Scientist: A phenylalanine stands out on a strand near the start of our target, a HesA/MoeB/ThiF family protein from Thermosipho.

The target sequence is: MIFDCLDNIEGRLILDDLSHKLNIPLIHGAVERFFGQITVILPNVTKSLLNILKGYVFPTTPQVFPPAVLITASFQVLEAIKILSGNLEDALVNKLLFFDLQDNYFETIRI

The starting design, a 64-residue helical minibinder, is: MSEFEEIERMLREAAEEGNAAGLAAAIAYAQYVVVKKGLSKEEIEKLAKIISKVLTEYIKREFS

Backbone model:
Amino acid sequence: MIFDCLDNIEGRLILDDLSHKLNIPLIHGAVERFFGQITVILPNVTKSLLNILKGYVFPTTPQVFPPAVLITASFQVLEAIKILSGNLEDALVNKLLFFDLQDNYFETIRI
Amino acid sequence: MSEFEEIERMLREAAEEGNAAGLAAAIAYAQYVVVKKGLSKEEIEKLAKIISKVLTEYIKREFS
Repeated sequence: MIFDCLDNIEGRLILDDLSHKLNIPLIHGAVERFFGQITVILPNVTKSLLNILKGYVFPTTPQVFPPAVLITASFQVLEAIKILSGNLEDALVNKLLFFDLQDNYFETIRI
Repeated sequence: MSEFEEIERMLREAAEEGNAAGLAAAIAYAQYVVVKKGLSKEEIEKLAKIISKVLTEYIKREFS
């Protein structure tokens, strides 16, 4: 599986392409200050990363905020554990977890 | 020693110790390296393979 720990759309698209070419899961994580999001991309099962990000404007000047980065990384490790232990039904497949740490807000939505 | 070698070392040490917080910190450091250095496509793919290899080995060892 591939972990998306990048901070820009160009790098993320490179990883999405690699995931599809190798037919392996991509664990997407993105952070902007207090905001974070996580989802799992399964080639030919879920929408591609590009399609998920379609209709959203993602900031091109991300700021690194260590607590948000660590929380996002922790969720990505958890998704990897779910997938590799055979618990795919518990993973963020066709779901997006996002959070806003300014308000301690966490939500999972279906995508 | 390259930053990729350091990221791999950090990941392997955390994995060997069973240190989940250390794994998250190594991934966060990899993100810092990406921001600081502006990696090429080849470097991004290499970094992704390093992280994938170490975490897959760790999780299979600990949870299978």

How should I read the substitutions made in this binder?

Colleague: Structures and binding changes alike are computed here, with nothing measured at the bench. Each step is compared with the running best, initially the starting design, which has no reliable placement on the target.

Scientist: What happens with A24M in helix 2 and K41W in helix 3?

Colleague: The pair is predicted to weaken binding. Both side chains grow, but the binder is not reliably placed before or after, so contacts cannot explain the drop.

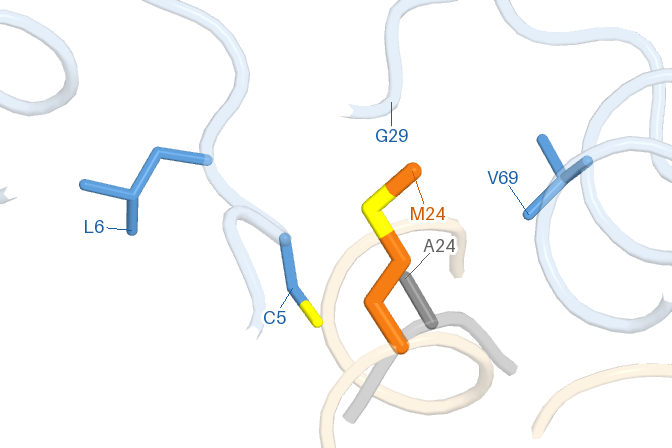
A24M near target Cys5, Leu6 and Val69, with the old binder laid onto the new pose, the old side chain gray, the new one orange and target residues blue. In every panel, a dashed line is a polar contact in that particular model; the text counts only contacts that most of the models share.

Scientist: And A28Y with F63I?

Colleague: Predicted affinity holds steady. Helix 2 gains an aromatic ring and helix 3 loses one, with the binder's position still uncertain.

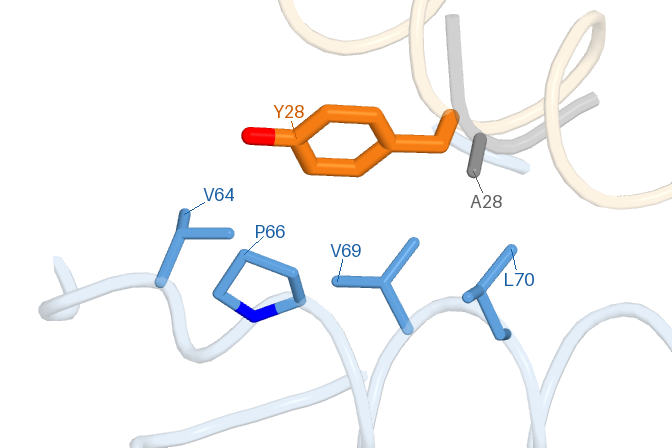
A28Y with target Val64, Pro66, Val69 and Leu70.

Scientist: How about I59W and F63H, both in helix 3?

Colleague: That design ranks worse. One side chain becomes bulkier and the other more polar, but there is no trustworthy interface in which to judge either.

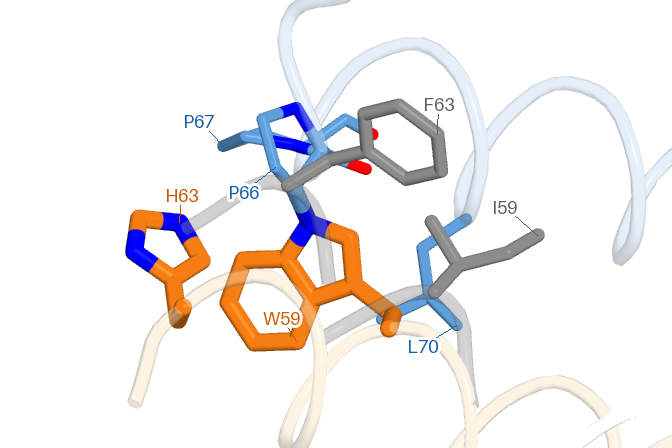
I59W and F63H with target Pro66, Pro67 and Leu70, the old binder laid onto the new pose.

Scientist: What do I27Y and I51E do?

Colleague: They leave predicted binding about the same. Trading isoleucines in helices 2 and 3 for an aromatic and an acid yields no dependable pose.

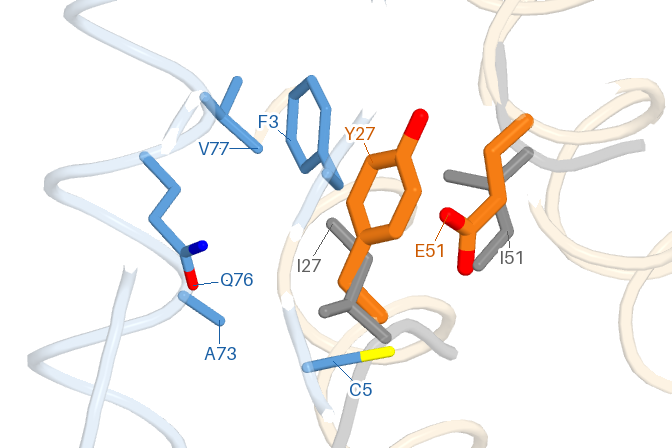
I27Y and I51E with target Phe3, Cys5, Ala73, Gln76 and Val77.

Scientist: Suppose helix 2 takes I27W and Q31I.

Colleague: Predicted affinity falls. Extra hydrophobic bulk does not settle the binder, and the cause of the loss is unclear.

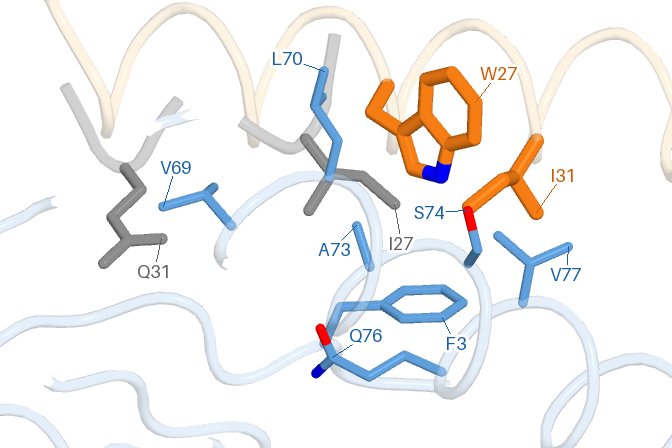
I27W and Q31I with target Phe3, Val69, Leu70, Ala73 and Val77.

Scientist: What about E45I and A48S in helix 3?

Colleague: The design ranks about level. It loses a charge and gains a hydroxyl, without finding a definite place on the target.

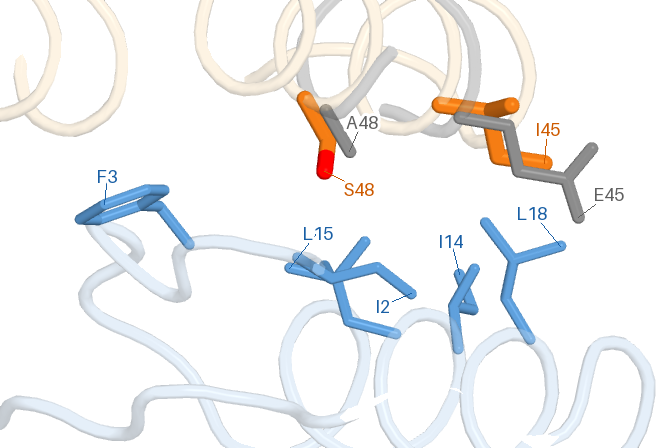
A48S and E45I with target Ile2, Phe3, Ile14, Leu15 and Leu18.

Scientist: And E45I paired with A24L?

Colleague: Predicted binding is essentially unchanged. These larger nonpolar side chains leave the pose unresolved, and the starting design remains the running best.

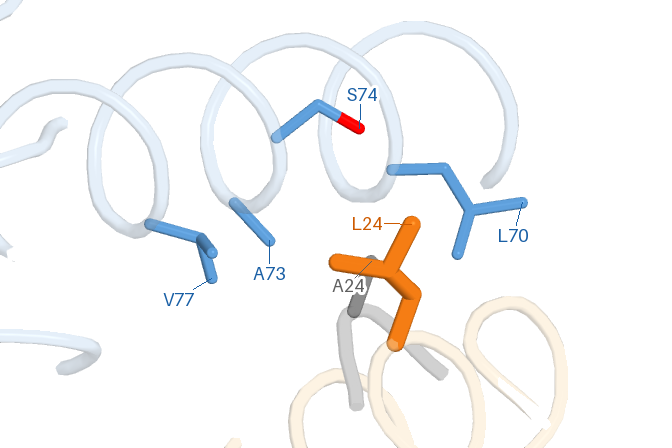
A24L with target Leu70, Ala73, Ser74 and Val77.

Scientist: How do I27L and F63Y fare?

Colleague: They are predicted to strengthen binding, and both carry forward. A credible pose emerges, with binder Leu27 against target Phe3 and Ala73, and binder Tyr63 against target Ile81. Leucine branches farther from the backbone than isoleucine, which may suit both the helix and this nonpolar patch, though the credit cannot be divided between the substitutions.

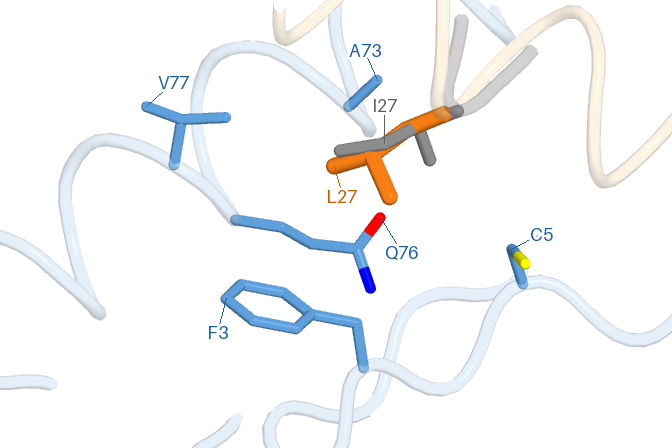
I27L with target Phe3, Cys5, Ala73, Gln76 and Val77.

Scientist: What does K49F do in helix 3?

Colleague: It makes little difference to predicted affinity and is not kept. The lysine only grazes target Leu18, and the phenylalanine finds no lasting partner, so this position probably lies outside the main interface.

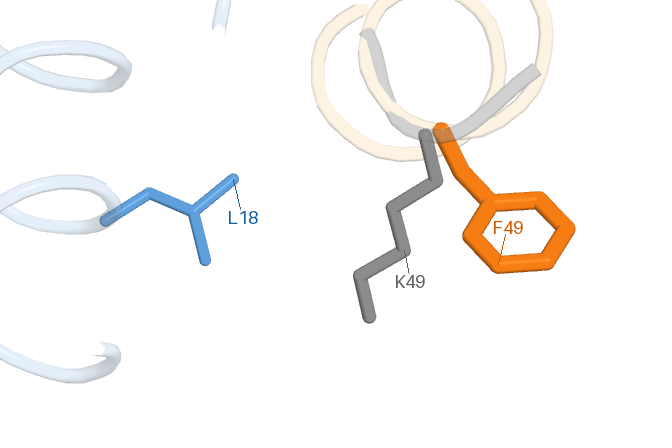
K49F with target Leu18.

Scientist: And I44Q with L55F, on the same helix?

Colleague: The design is predicted to bind worse. Binder Ile44 nestles among target Leu6, Ile14 and Leu15, and binder Leu55 meets target Phe3, but the variant has no reliable pose. A polar amide may suit that hydrophobic cluster poorly, or the new ring may crowd Phe3.

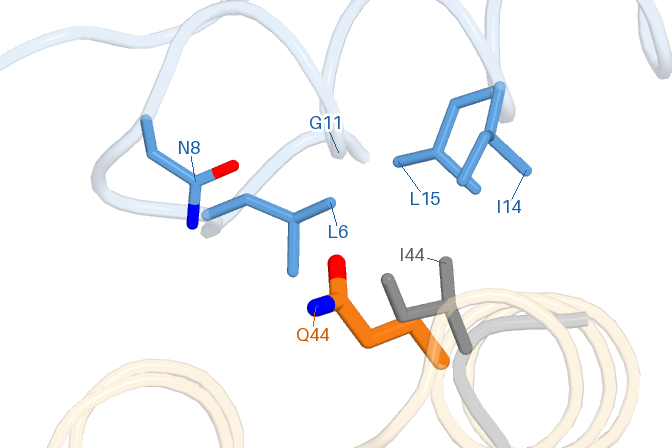
I44Q with target Leu6, Gly11, Ile14 and Leu15, the variant laid onto the earlier design's pose.

Scientist: What comes of K41E and A48P?

Colleague: Predicted affinity falls sharply. Binder Lys41 lies against target Ile14, while binder Ala48 brushes target Ile2, Leu15 and Leu18. Afterward the placement is uncertain. Proline lacks the backbone NH needed for helical hydrogen bonding and could distort helix 3, although the charge reversal may also matter.

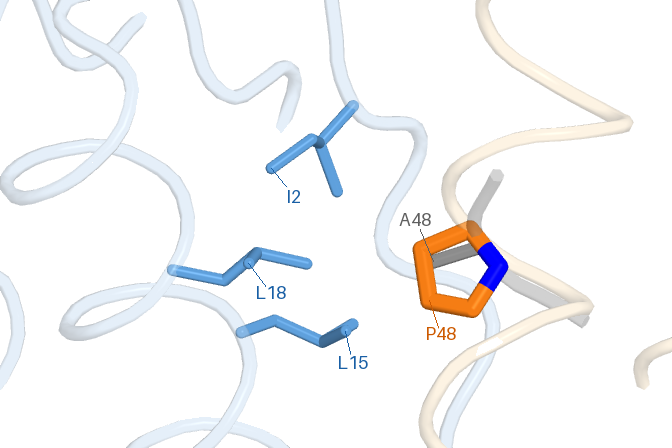
A48P with target Ile2, Leu15 and Leu18, the variant laid onto the earlier design's pose.

Scientist: What about A28I alone?

Colleague: It is predicted to diminish binding greatly. The binder's alanine sits against target Val69 and Leu70, and with isoleucine the pose becomes unreliable. I infer there is room for little more than a methyl group. Tyrosine here looked harmless earlier, but that design had no settled fit to lose.

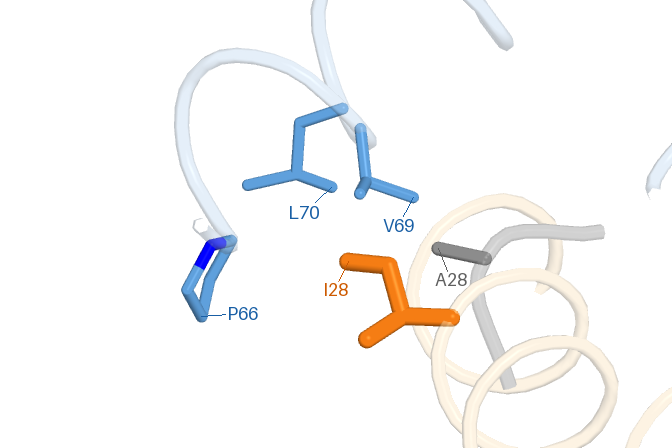
A28I with target Pro66, Val69 and Leu70.

Scientist: How do L55A and Y63K turn out?

Colleague: They rank worse. Binder Leu55 and Tyr63 cover target Phe3 and Ile81 respectively, and replacing them leaves no clear pose. Alanine may be too short to reach, and lysine swaps a broad ring for a flexible, charged chain. Either could be responsible.

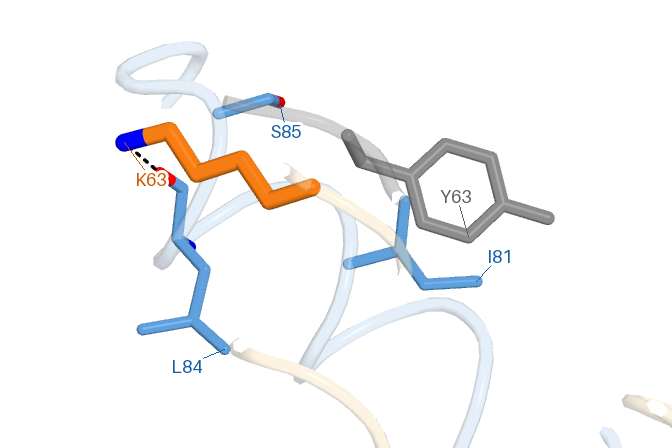
Y63K with target Ile81, Leu84 and Ser85.

Scientist: And L23V in helix 2 with A48G?

Colleague: Together they are predicted to weaken binding. Binder Leu23 only skims target Val77, as binder Ala48 does target Ile2, Leu15 and Leu18, yet the pose becomes doubtful. Valine and glycine both favor helices less than the residues they replace, so the cost may lie in the binder's own structure.

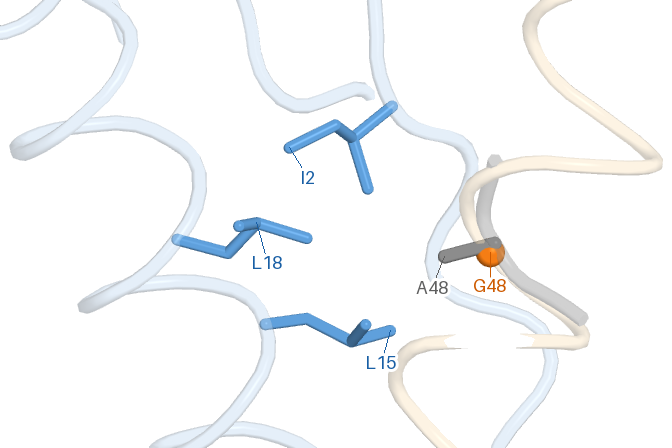
A48G with target Ile2, Leu15 and Leu18.

Scientist: What does L55V do by itself?

Colleague: Predicted affinity rises, making this the running best. The binder's valine still rests on target Phe3, while binder Leu27 loses its packing against target Ala73. A compact hydrophobic group may fit the ring more comfortably, but the contacts alone do not explain the gain.

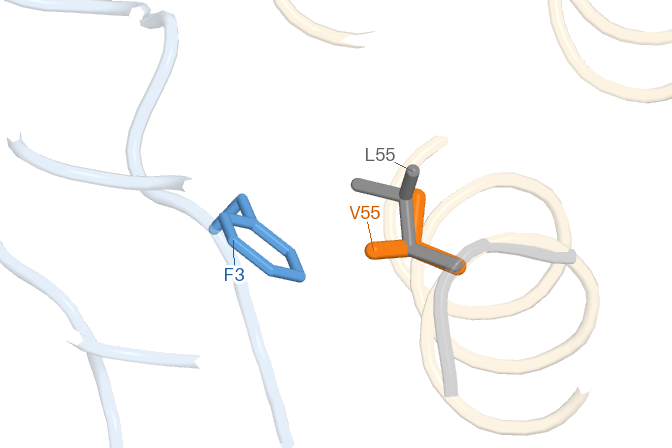
L55V with target Phe3.

Scientist: How about A20L in helix 2 and E45F in helix 3?

Colleague: The pair is predicted to boost binding, and both stay. Binder Ala20 hardly reaches target Val77, whereas leucine settles against Val77 and Ile81. Binder Glu45 leans on target Leu18, and phenylalanine covers Ile14 too. Both plausibly bury more nonpolar surface, though neither is tested alone. Elsewhere, binder Ala28 and Lys60 gain packing on target Val69 and Leu84 respectively, while binder Leu27 eases away from target Phe3.

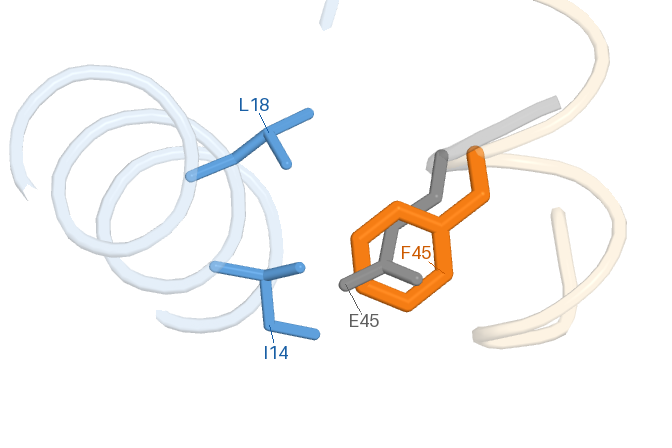
E45F with target Ile14 and Leu18.

Scientist: What happens with V55D?

Colleague: The design is predicted to bind far worse. Where valine presses on target Phe3, aspartate makes only glancing contact with Met1 and Phe3. The binder shifts, and its Val35 and Ile44 lose their packing on target Asp7 and Ile14 respectively. Aspartate is close to valine in size, so the likely problem is stripping water from a charge beside a hydrophobic ring.

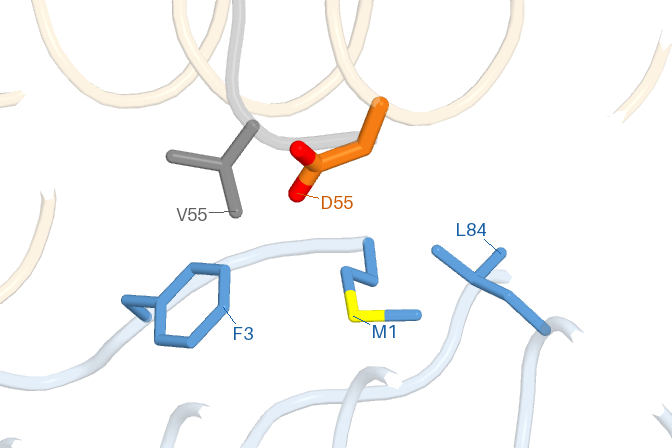
V55D with target Met1, Phe3 and Leu84.

Scientist: And L27E with S64T, in the binder's terminal loop?

Colleague: That ranks much worse, and the pose is no longer dependable. Beforehand, binder Leu27 lightly touches target Phe3, Cys5, Ala73 and Val77, and binder Ser64 grazes target Leu84 and Ser85. A carboxylate in that nonpolar hollow is the likelier culprit, although the threonine cannot be cleared.

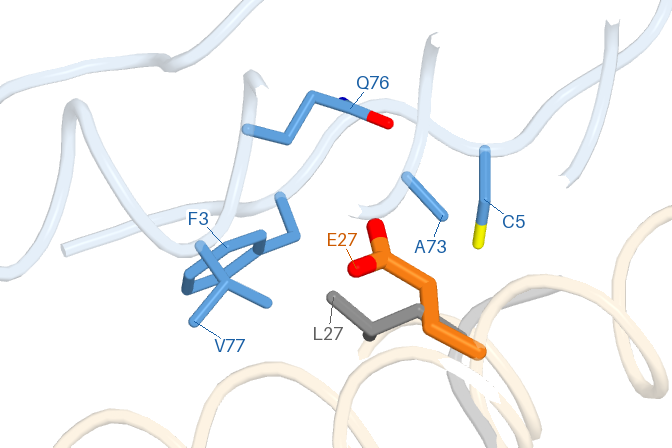
L27E with target Phe3, Cys5, Ala73, Gln76 and Val77.

Scientist: What about L27M and V35A, both in helix 2?

Colleague: They are predicted to strengthen binding, and both are kept. Binder Met27 turns leucine's loose contacts into packing on target Phe3, Gln76 and Val77, perhaps because its unbranched chain can bend into the hollow. Binder Ala35 only brushes target Asp7 and Val64, which valine pressed against, and binder Ile51 gains contact with target Cys5. The benefit could come from either substitution or both.

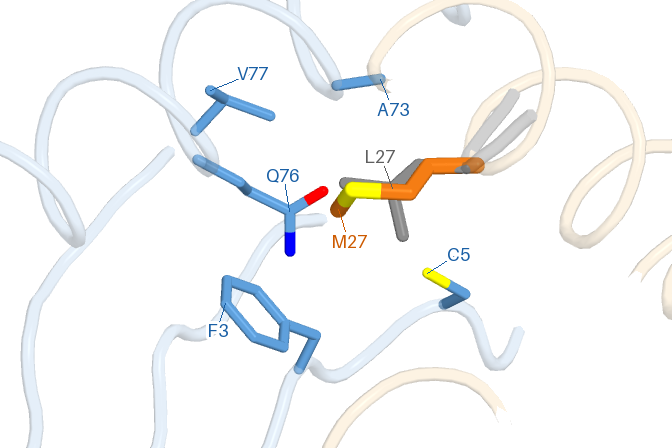
L27M with target Phe3, Cys5, Ala73, Gln76 and Val77.

Scientist: Which design is best overall?

Colleague: That last one, which carries A20L, I27M, V35A, E45F, L55V and F63Y relative to the start. It is predicted to bind far better than the starting design, with a confidently modelled interface.

Its sequence is: MSEFEEIERMLREAAEEGNLAGLAAAMAYAQYVVAKKGLSKEEIFKLAKIISKVVTEYIKREYS

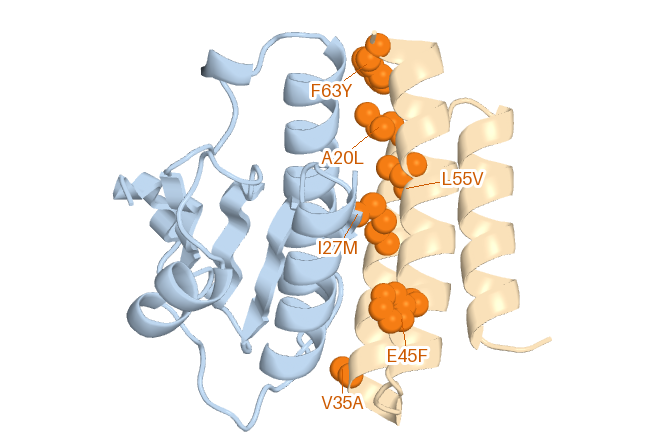
The final complex, with the target pale blue, the binder pale orange and side chains that differ from the start as orange spheres.

Scientist: So what does this target want from a binder?

Colleague: The predictions favor a fitted hydrophobic face built from helices 2 and 3. Around target Phe3, they favor flexible Met27, compact Val55 and Ile51 on the binder. Binder Leu20, Ile59, Lys60 and Tyr63 cover the target's helical stretch from Val77 to Leu84, mostly with sizable nonpolar or aromatic groups. Binder Lys41, Ile44 and Phe45 do likewise around target Ile14, Leu15 and Leu18.

Small Ala28 suits the close approach to target Val69 and Leu70, with binder Gln31 packing on target Cys5 and Val69, and binder Val34 on target Leu6 and Asp7. The hydroxyl-bearing Ser52 and Thr56 of the binder hydrogen-bond to the backbone of target Met1, though no step tests them.

Above all, the predictions disfavor a negative charge at binder position 55 and added bulk at 28. With less certainty, since these come from paired substitutions, they also argue against an acid at 27, a polar residue at 44, losing the ring at 63, and proline or glycine at 48.